# Shaping a nanobody against a glutathione S-transferase

The target, a glutathione S-transferase from Actinomycetes: MSRIYHLAEPADWAAAQRSGAYRISTRGRSLEDEGFIHASDEHQWPVVRRSFYADVAGDLLLLEIDPDLLSHQVIREVGNPETGEEFPHIYGPITPGAVVAVRTIRAPHDGVGQPAAPVG

The starting binder, a nanobody (VHH): QLQLVESGGGLVQAGGSMRLSCAASGTYTAPHMGWHRQAPGKQRELVARINRVSAKYDDSVKGRFTISRDNTKNTVYLQMNSLKVEDTAVYYCAAYFHVLDGGPGDIDYWGQGTQVTVSS

In silico complex, binder last:
């Protein structure tokens, strides 16, 4: 299956490596609250960065995930009601072993000078 | 565009049961659906919500109400048992794409509502 991506704050990723489970759905929202972890295909994560992380002062981590290594379902569902665009949703915690690469995404995240449209 | 149409409301004696249905029609399905209610003189409040794998309930209805979802019919149901006079309210079907605070401000689409009246 194609790789999927998740933007993580460094402290959350570090905690997940210690605990064995990453449980943050998106900025400020837990897996327990949302019911799934928001993820993206490769082409979608830059828009998610601009839409939900624009005012984050620190660097982010881009987690590259092999969905075949996840223990829980990945279901593609509409994440933008205005366009009907579908995003991968992970219905359980991300085990660190499913993350095959981690890239640092340097602040700022506001996309100044970029065409931006808020999407999820 | 998503439209929600509730049915199944009416008058019922305390201790009785009632089942609400919400048929969704439109170009796509939402990852979250649920029921809210508004009693006279009160704010609209969450009753139950459901995604593809799990449900959550307000404490006041746990053990008495069951939310379920039939994705093949794009329909959500609320089975209400052991009804009490305080369950009297207009019940609204809701659909949404993100859980921010769990309240009515998260909702992207509302139904028109169906009255449930529980007499003593």
């Amino acid at each position: 299956m194609s790789r999927i991506y998740h933007l993580a704050e460094p402290a959350d990723w570090a905690a997940a490596q210690r605990s064995g489970a990453y449980r943050i759905s998106t900025r400020g929202r837990s897996l327990e609250d949302e019911g799934f972890i928001h993820a993206s295909d490769e082409h979608q994560w830059p828009v998610v960065r601009r839409s939900f992380y624009a005012d984050v002062a620190g660097d982010l981590l881009l987690l590259e995930i092999d969905p075949d290594l996840l223990s829980h379902q990945v279901i593609r569902e509409v994440g933008n009601p205005e366009t009907g665009e579908e995003f991968p949703h992970i219905y359980g915690p991300i085990t660190p072993g499913a993350v095959v690469a981690v890239r640092t995404i340097r602040a700022p995240h506001d996309g100044v000078g970029q065409p931006a449209a808020p999407v999820g | 565009q998503l439209q929600l149409v509730e049915s199944g409301g009416g008058l019922v004696q305390a201790g009785g049961s009632m089942r609400l249905s919400c048929a969704a029609s439109g170009t796509y399905t939402a990852p979250h659906m649920g029921w809210h209610r508004q009693a006279p003189g009160k704010q609209r409040e969450l009753v139950a919500r459901i995604n593809r794998v799990s449900a959550k309930y307000d404490d006041s209805v746990k053990g008495r109400f069951t939310i379920s979802r039939d994705n093949t019919k794009n329909t959500v149901y609320l089975q209400m048992n052991s009804l009490k006079v305080e369950d009297t309210a207009v019940y609204y079907c809701a659909a949404y794409f993100h859980v921010l605070d769990g309240g009515p401000g998260d909702i992207d689409y509302w139904g028109q509502g169906t009255q449930v009246t529980v007499s003593s």

Numbering runs sequentially along each chain and follows no antibody scheme. All structures and outcomes here are computed, and none has been confirmed by experiment.

The site includes an acidic stretch at target E32–E34, a surface formed by F36, I75, E77, H89 and Y91, and a loop around P81. The binder's CDR1 lies against target E34, F36 and P81, while CDR2 covers Y91 and forms a salt bridge with E77. CDR3 reaches from target P81 across to R29 and H38. Each variant is compared with the template, the best design so far.

## 1. F97→M

Binder F97, in CDR3, rests against target V78 and P81. If this swap is made, binding is likely to be poorer, so the template stays.

The variant cannot be placed reliably on the target. A flexible methionine may be a poor substitute for a flat ring against proline.

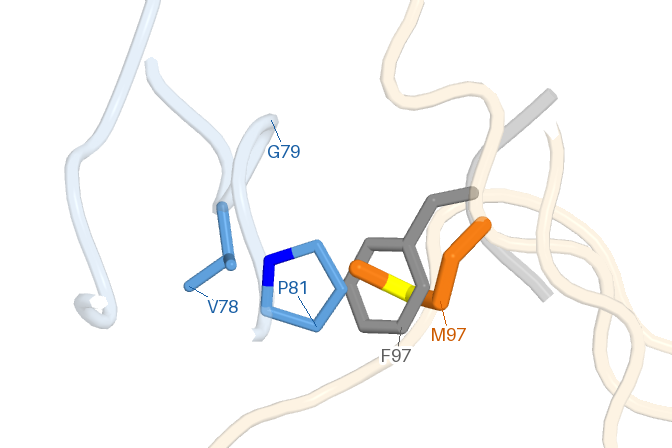
F97→M beside target V78, G79 and P81, with the old side chain gray, the new one orange and target residues blue. Throughout, dashed lines are the polar contacts of just the one model drawn; only those that persist from model to model count as bonds in the text.

## 2. V53→F, K56→Y, V99→H

Binder V53 touches target Y91, and binder K56 hydrogen-bonds to the backbone of target E32. Binder V99 contacts target D33 and E34, bonding to the latter through its own backbone. The model says these swaps weaken the interface, and they are dropped.

The binder shifts. Its F53 meets target Q73, I75 and Y91, and its H99 meets T26 and F52, but Y56 has no stable partner. Lost hydrogen bonds to the acidic stretch may outweigh the added packing.

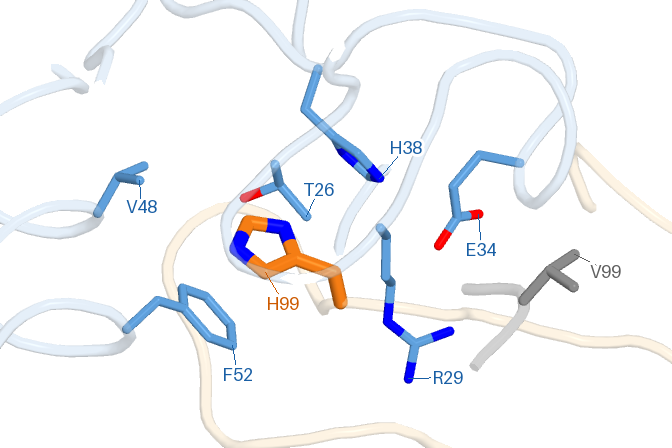
V99→H near target T26, E34 and F52, with the old binder overlaid on the new pose.

## 3. F97→W

The binder ring lying on target V78 and P81 now becomes a larger one. When tryptophan enters the template, predicted binding is essentially unchanged, and the swap is not adopted.

W97 keeps both contacts, adds target G79 and hydrogen-bonds to the V78 backbone. Binder Y28 loses its bond to the backbone of target P81, which may cancel the gain.

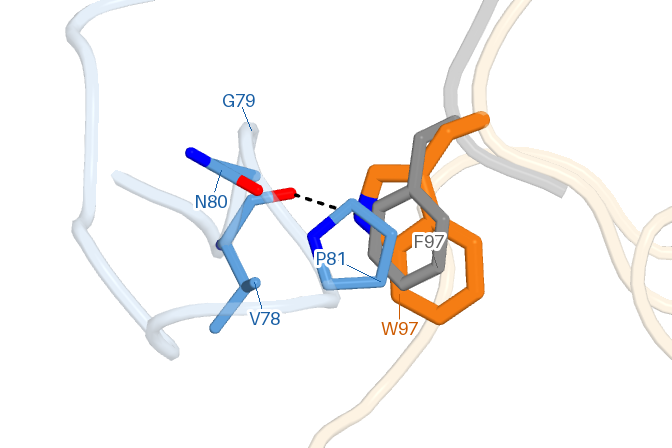
F97→W beside target V78, G79, N80 and P81.

## 4. F97→W, L100→Y, G103→P

Binder F97 touches target V78 and P81, binder L100 touches target R29, and binder G103 has no lasting contact. With these CDR3 swaps, binding is likely to be far better. This variant becomes the template.

The binder settles into a new pose. W97 bonds to the backbone of target V78, while Y100 lies against target T26, H38 and F52 and bonds to H38. Binder H98 gains hydrogen bonds to target R29 and E34. P103 has no stable partner, but proline restricts the backbone and could reshape the loop. This variant alone cannot apportion the credit.

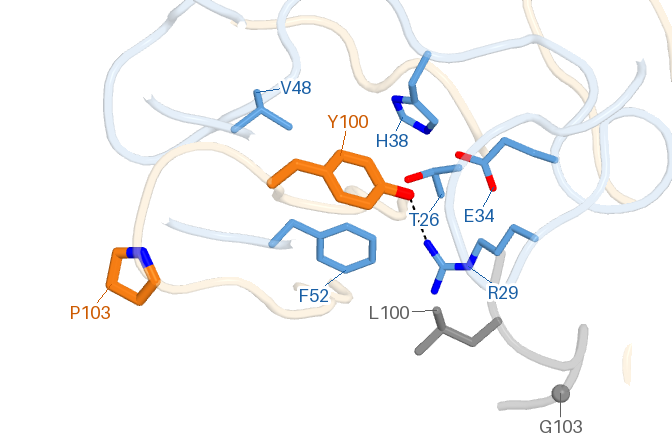
L100→Y and G103→P with target T26, H38 and F52, the old binder overlaid on the new pose.

## 5. D101→G, G102→S, P104→S

Binder D101 hydrogen-bonds to target N80 and touches F87. Binder G102 and P104 graze target S51, with P104 also brushing F52. The model says the swaps leave the interface about as strong, and the template stays.

The G101 backbone bonds to target T26, S102 meets target F52, and S104 makes no lasting contact. The new interactions seem roughly to replace the old.

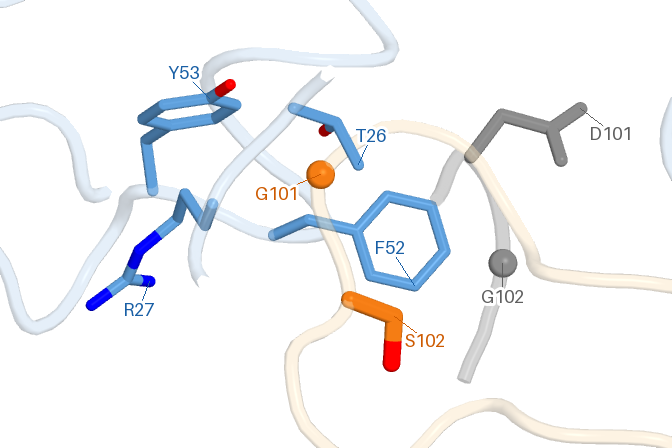
D101→G and G102→S near target T26, R27, F52 and Y53, with the old binder overlaid on the new pose.

## 6. H32→P, W97→F, Y100→L

Binder H32, in CDR1, lies on target E34 and F36. Binder W97 engages target V78, G79 and P81, and binder Y100 engages T26, H38 and F52. When these swaps enter the template, predicted binding is greatly weakened, so they are discarded.

No dependable pose emerges. Two swaps simply restore starting residues, which casts suspicion on P32: it removes the imidazole and may distort CDR1. Its effect is not isolated, however.

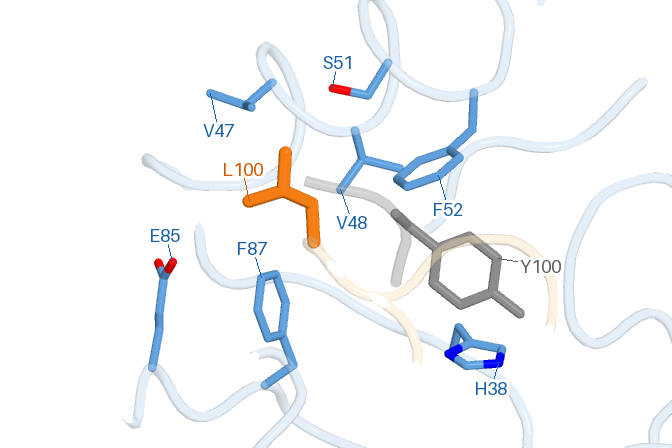
Y100→L with target H38, V48, F52 and F87.

## 7. T29→N, H98→T, V99→S

Binder T29 grazes target V78, binder H98 hydrogen-bonds to target R29 and E34, and binder V99 touches target N80. If all three are swapped, binding is likely to be poorer. The template stays.

N29 remains peripheral. T98 bonds to target E34 and H38 but no longer to R29, and S99 meets target F52. Binder D101 trades its bond to target N80 for bonds to H38 and H89. A looser hold on target R29 and N80 may be the cost.

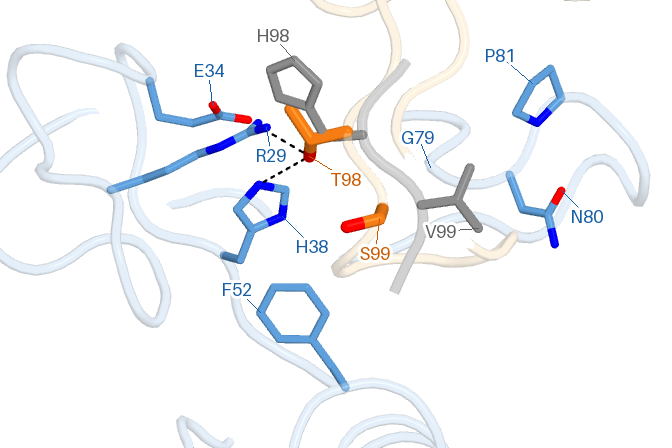
H98→T and V99→S among target R29, E34, H38, F52 and N80.

## 8. N51→R

Binder N51, in CDR2, sits against target Y91. The model says arginine here sharply weakens the interface, so N51 is kept.

R51 reaches the backbone of target D33 and E34 and forms hydrogen bonds, but neither it nor binder V53 now rests on target Y91. Binder P31 also leaves target H89. Arginine looks attractive near acidic residues, yet its length probably disrupts the existing fit.

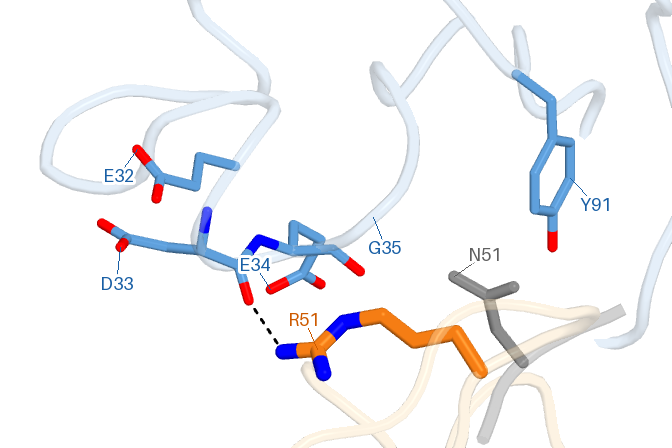
N51→R near target D33, E34, G35 and Y91.

## 9. Y100→L

Binder Y100 contacts target T26, H38 and F52, with a hydrogen bond to H38. When leucine is restored in the template, predicted binding improves. This is the new template, still carrying W97 and P103.

L100 keeps those three neighbours, adds target V48 and bonds through its backbone to target S51. Binder Y109 also comes to rest on target P81. A compact, nonpolar side chain seems to suit the patch around target V48 and F52 better than tyrosine does. A successful group of swaps can thus conceal an unhelpful member.

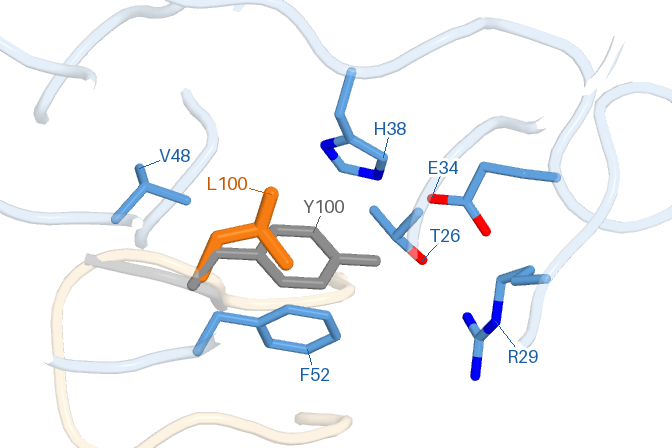
Y100→L among target T26, H38, V48 and F52.

## 10. G102→S

Binder G102 only brushes target S51 and N80. With serine here, binding is likely to be poorer, so glycine stays.

S102 adds no firm contact. Binder L100 loses its bond to target S51, and binder D101 approaches the similarly charged target E85. Glycine may allow a turn that this loop needs, although serine is tolerated in variant 5, where the neighbouring residues differ.

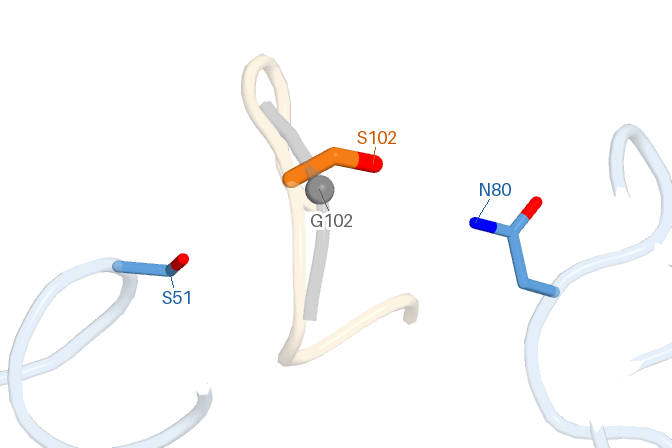
G102→S beside target S51 and N80.

## 11. N51→D, R52→I, V53→T

All three binder residues touch target Y91, and R52 also contacts target I75 and forms the salt bridge with E77. The model says these CDR2 swaps greatly weaken the interface, and none is kept.

The contacts with target Y91 and I75 survive, but the salt bridge is gone. Removing a positive charge and adding a negative one near an acidic surface is a plausible cause, though the swaps are not tested separately.

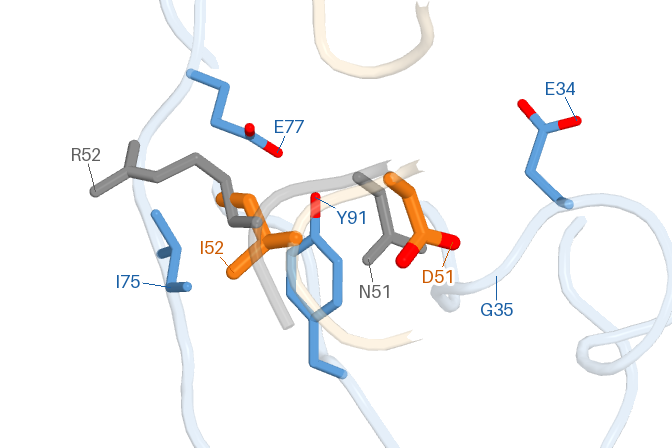
R52→I and N51→D near target E34, I75, E77 and Y91.

## 12. H32→V

Binder H32 hydrogen-bonds to the backbone of target E34 and leans on F36. When valine enters the template, predicted binding falls steeply, so histidine stays.

V32 scarcely reaches either partner, and several CDR3 contacts also disappear. Valine is probably too short for this gap, and its side chain cannot hydrogen-bond.

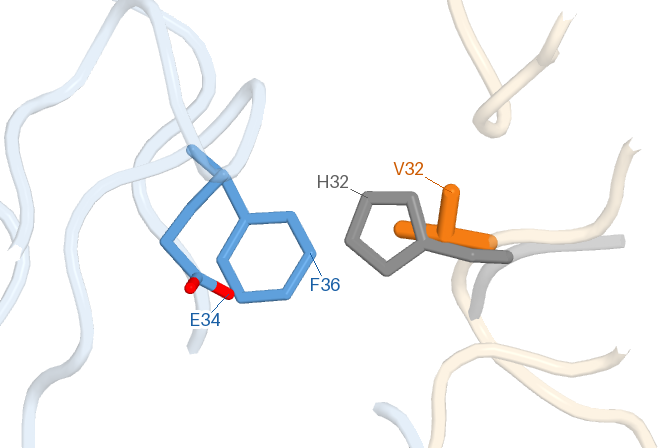
H32→V beside target E34 and F36.

## 13. V53→D, G102→R, D106→G

Binder V53 lies on target Y91, binder G102 skims target S51 and N80, and binder D106 forms a salt bridge with target R29. If these swaps are made, binding is likely to be poorer. The template is unchanged.

R102 forms a salt bridge with target E82, but D53 and G106 have no stable partners. The new ion pair apparently cannot repay the loss of both the old one and the nonpolar contact.

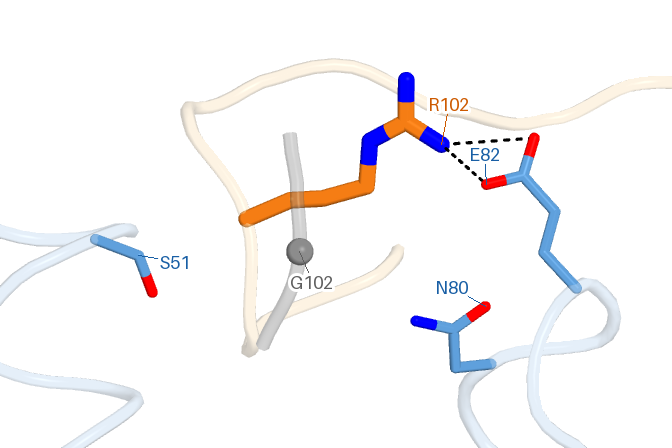
G102→R near target S51, N80 and E82.

## 14. T29→L

Binder T29, in CDR1, makes only glancing contact with target V78. The model says leucine leaves the interface about as strong, and T29 is retained.

L29 is just as loosely engaged, suggesting that this side chain contributes little.

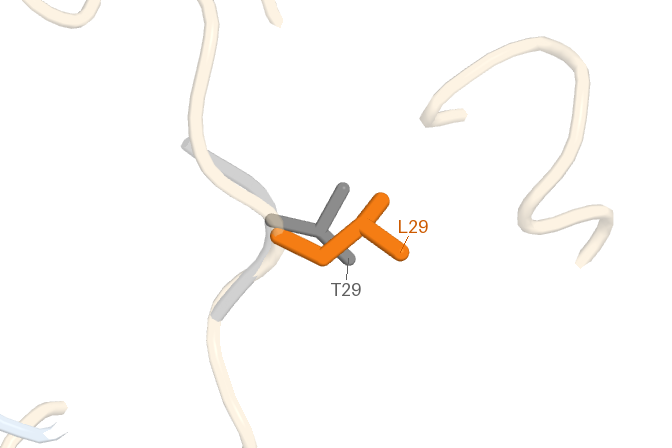
T29→L, with no target residue close enough to be drawn.

## 15. Y109→T

Binder Y109, at the end of CDR3, rests on target P81. When threonine is introduced, predicted binding is much weaker, so tyrosine stays.

T109 loses hold of the target and the pose moves. Binder W97 and K56 lose their bonds to the target backbone at V78 and E32. The tyrosine ring may brace the whole binder against the P81 loop.

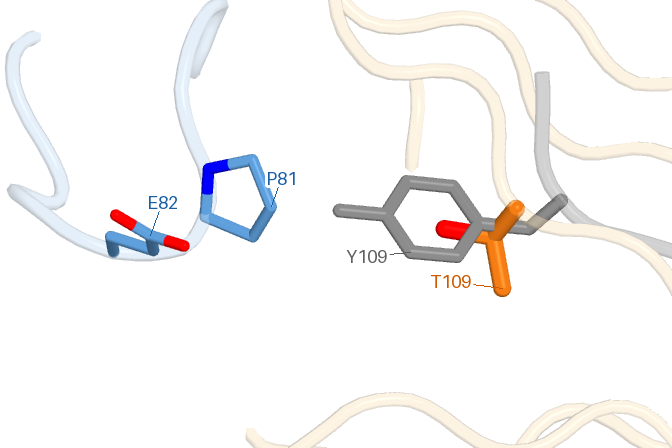
Y109→T beside target P81 and E82.

## 16. P31→L, L100→F, Y109→R

Binder P31 contacts target F36, E77 and H89. Binder L100 sits among target T26, H38, V48 and F52, and binder Y109 touches target P81. With these swaps, binding is likely to be far poorer, and they are dropped.

The variant has no reliable pose, so contacts cannot explain the result. Crowding at binder positions 31 and 100 and loss of the ring at 109 are all candidates.

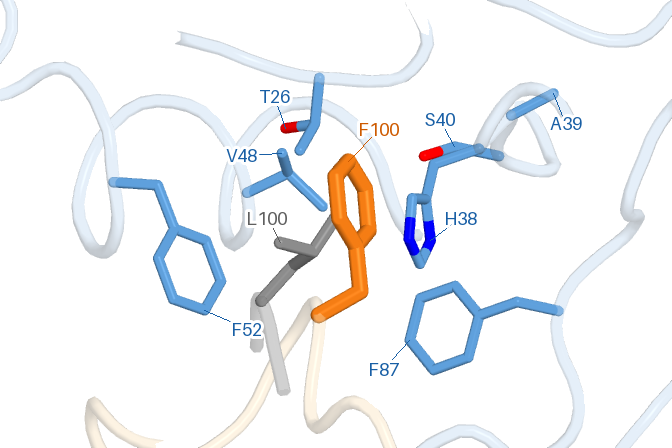
L100→F among target T26, H38, V48, F52 and F87.

## 17. H32→Y, W97→L, I107→T

Binder H32 and W97 bond to the target backbone at E34 and V78 respectively, and binder W97 and I107 both touch target P81. The model says these swaps severely weaken the interface, so the template stands.

Again the binder's placement is uncertain. Tyrosine may be too bulky at binder position 32, while the other swaps reduce the nonpolar surface facing target P81. No single swap can be blamed.

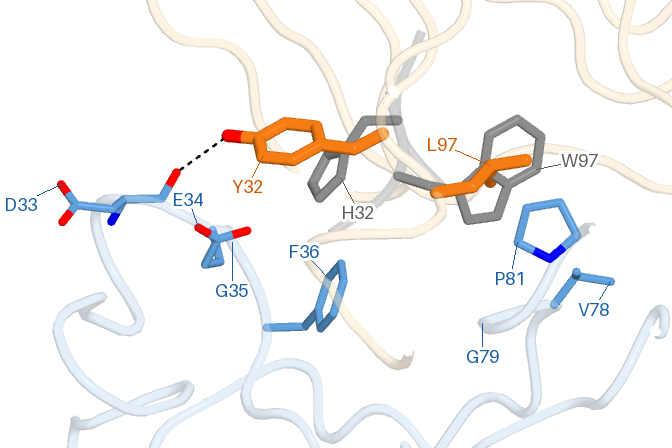
W97→L and H32→Y with target E34, F36, V78 and P81.

## The resulting design

The best design overall is variant 9: QLQLVESGGGLVQAGGSMRLSCAASGTYTAPHMGWHRQAPGKQRELVARINRVSAKYDDSVKGRFTISRDNTKNTVYLQMNSLKVEDTAVYYCAAYWHVLDGPPGDIDYWGQGTQVTVSS

It differs from the start only by F97→W and G103→P, yet is predicted to bind far better. Since W97 alone changes little, P103 makes the difference in that background, presumably by shaping CDR3. Proline is never tested alone, so it may depend on the tryptophan.

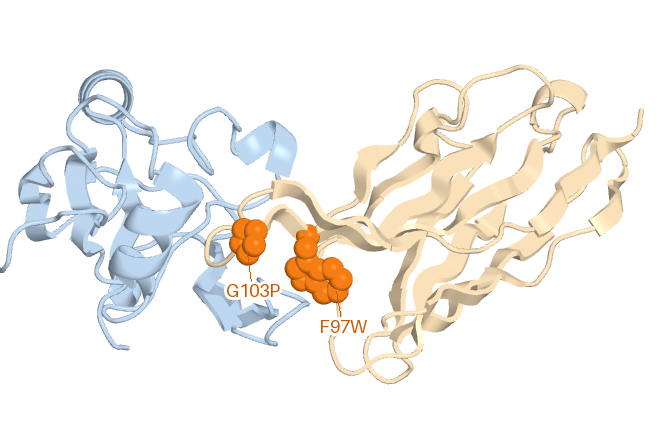
The final complex, with the target pale blue, the binder pale orange and the side chains from F97→W and G103→P as orange spheres.

## What this target wants

The predictions favor rings and nonpolar side chains around target P81, supplied by binder Y28, W97, I107 and Y109. At binder position 100 they prefer leucine to tyrosine against target V48 and F52, in a loop carrying G102 and P103. Binder H98, D101 and D106 add contacts with target R29 and N80.

Outside CDR3, they favor binder P31 and H32 against target F36, with the histidine bonding to the E34 backbone. They also favor compact, uncharged residues at binder positions 51 and 53 over target Y91, and a positive R52 opposite target E77. Binder position 29 appears tolerant.

The predictions argue against valine at binder position 32, arginine at 51, methionine at 97, a lone serine swap at 102 and threonine at 109. Variants that make CDR2 more acidic also fare poorly. On this surface, a new hydrogen bond or salt bridge is seldom predicted to pay for displaced packing.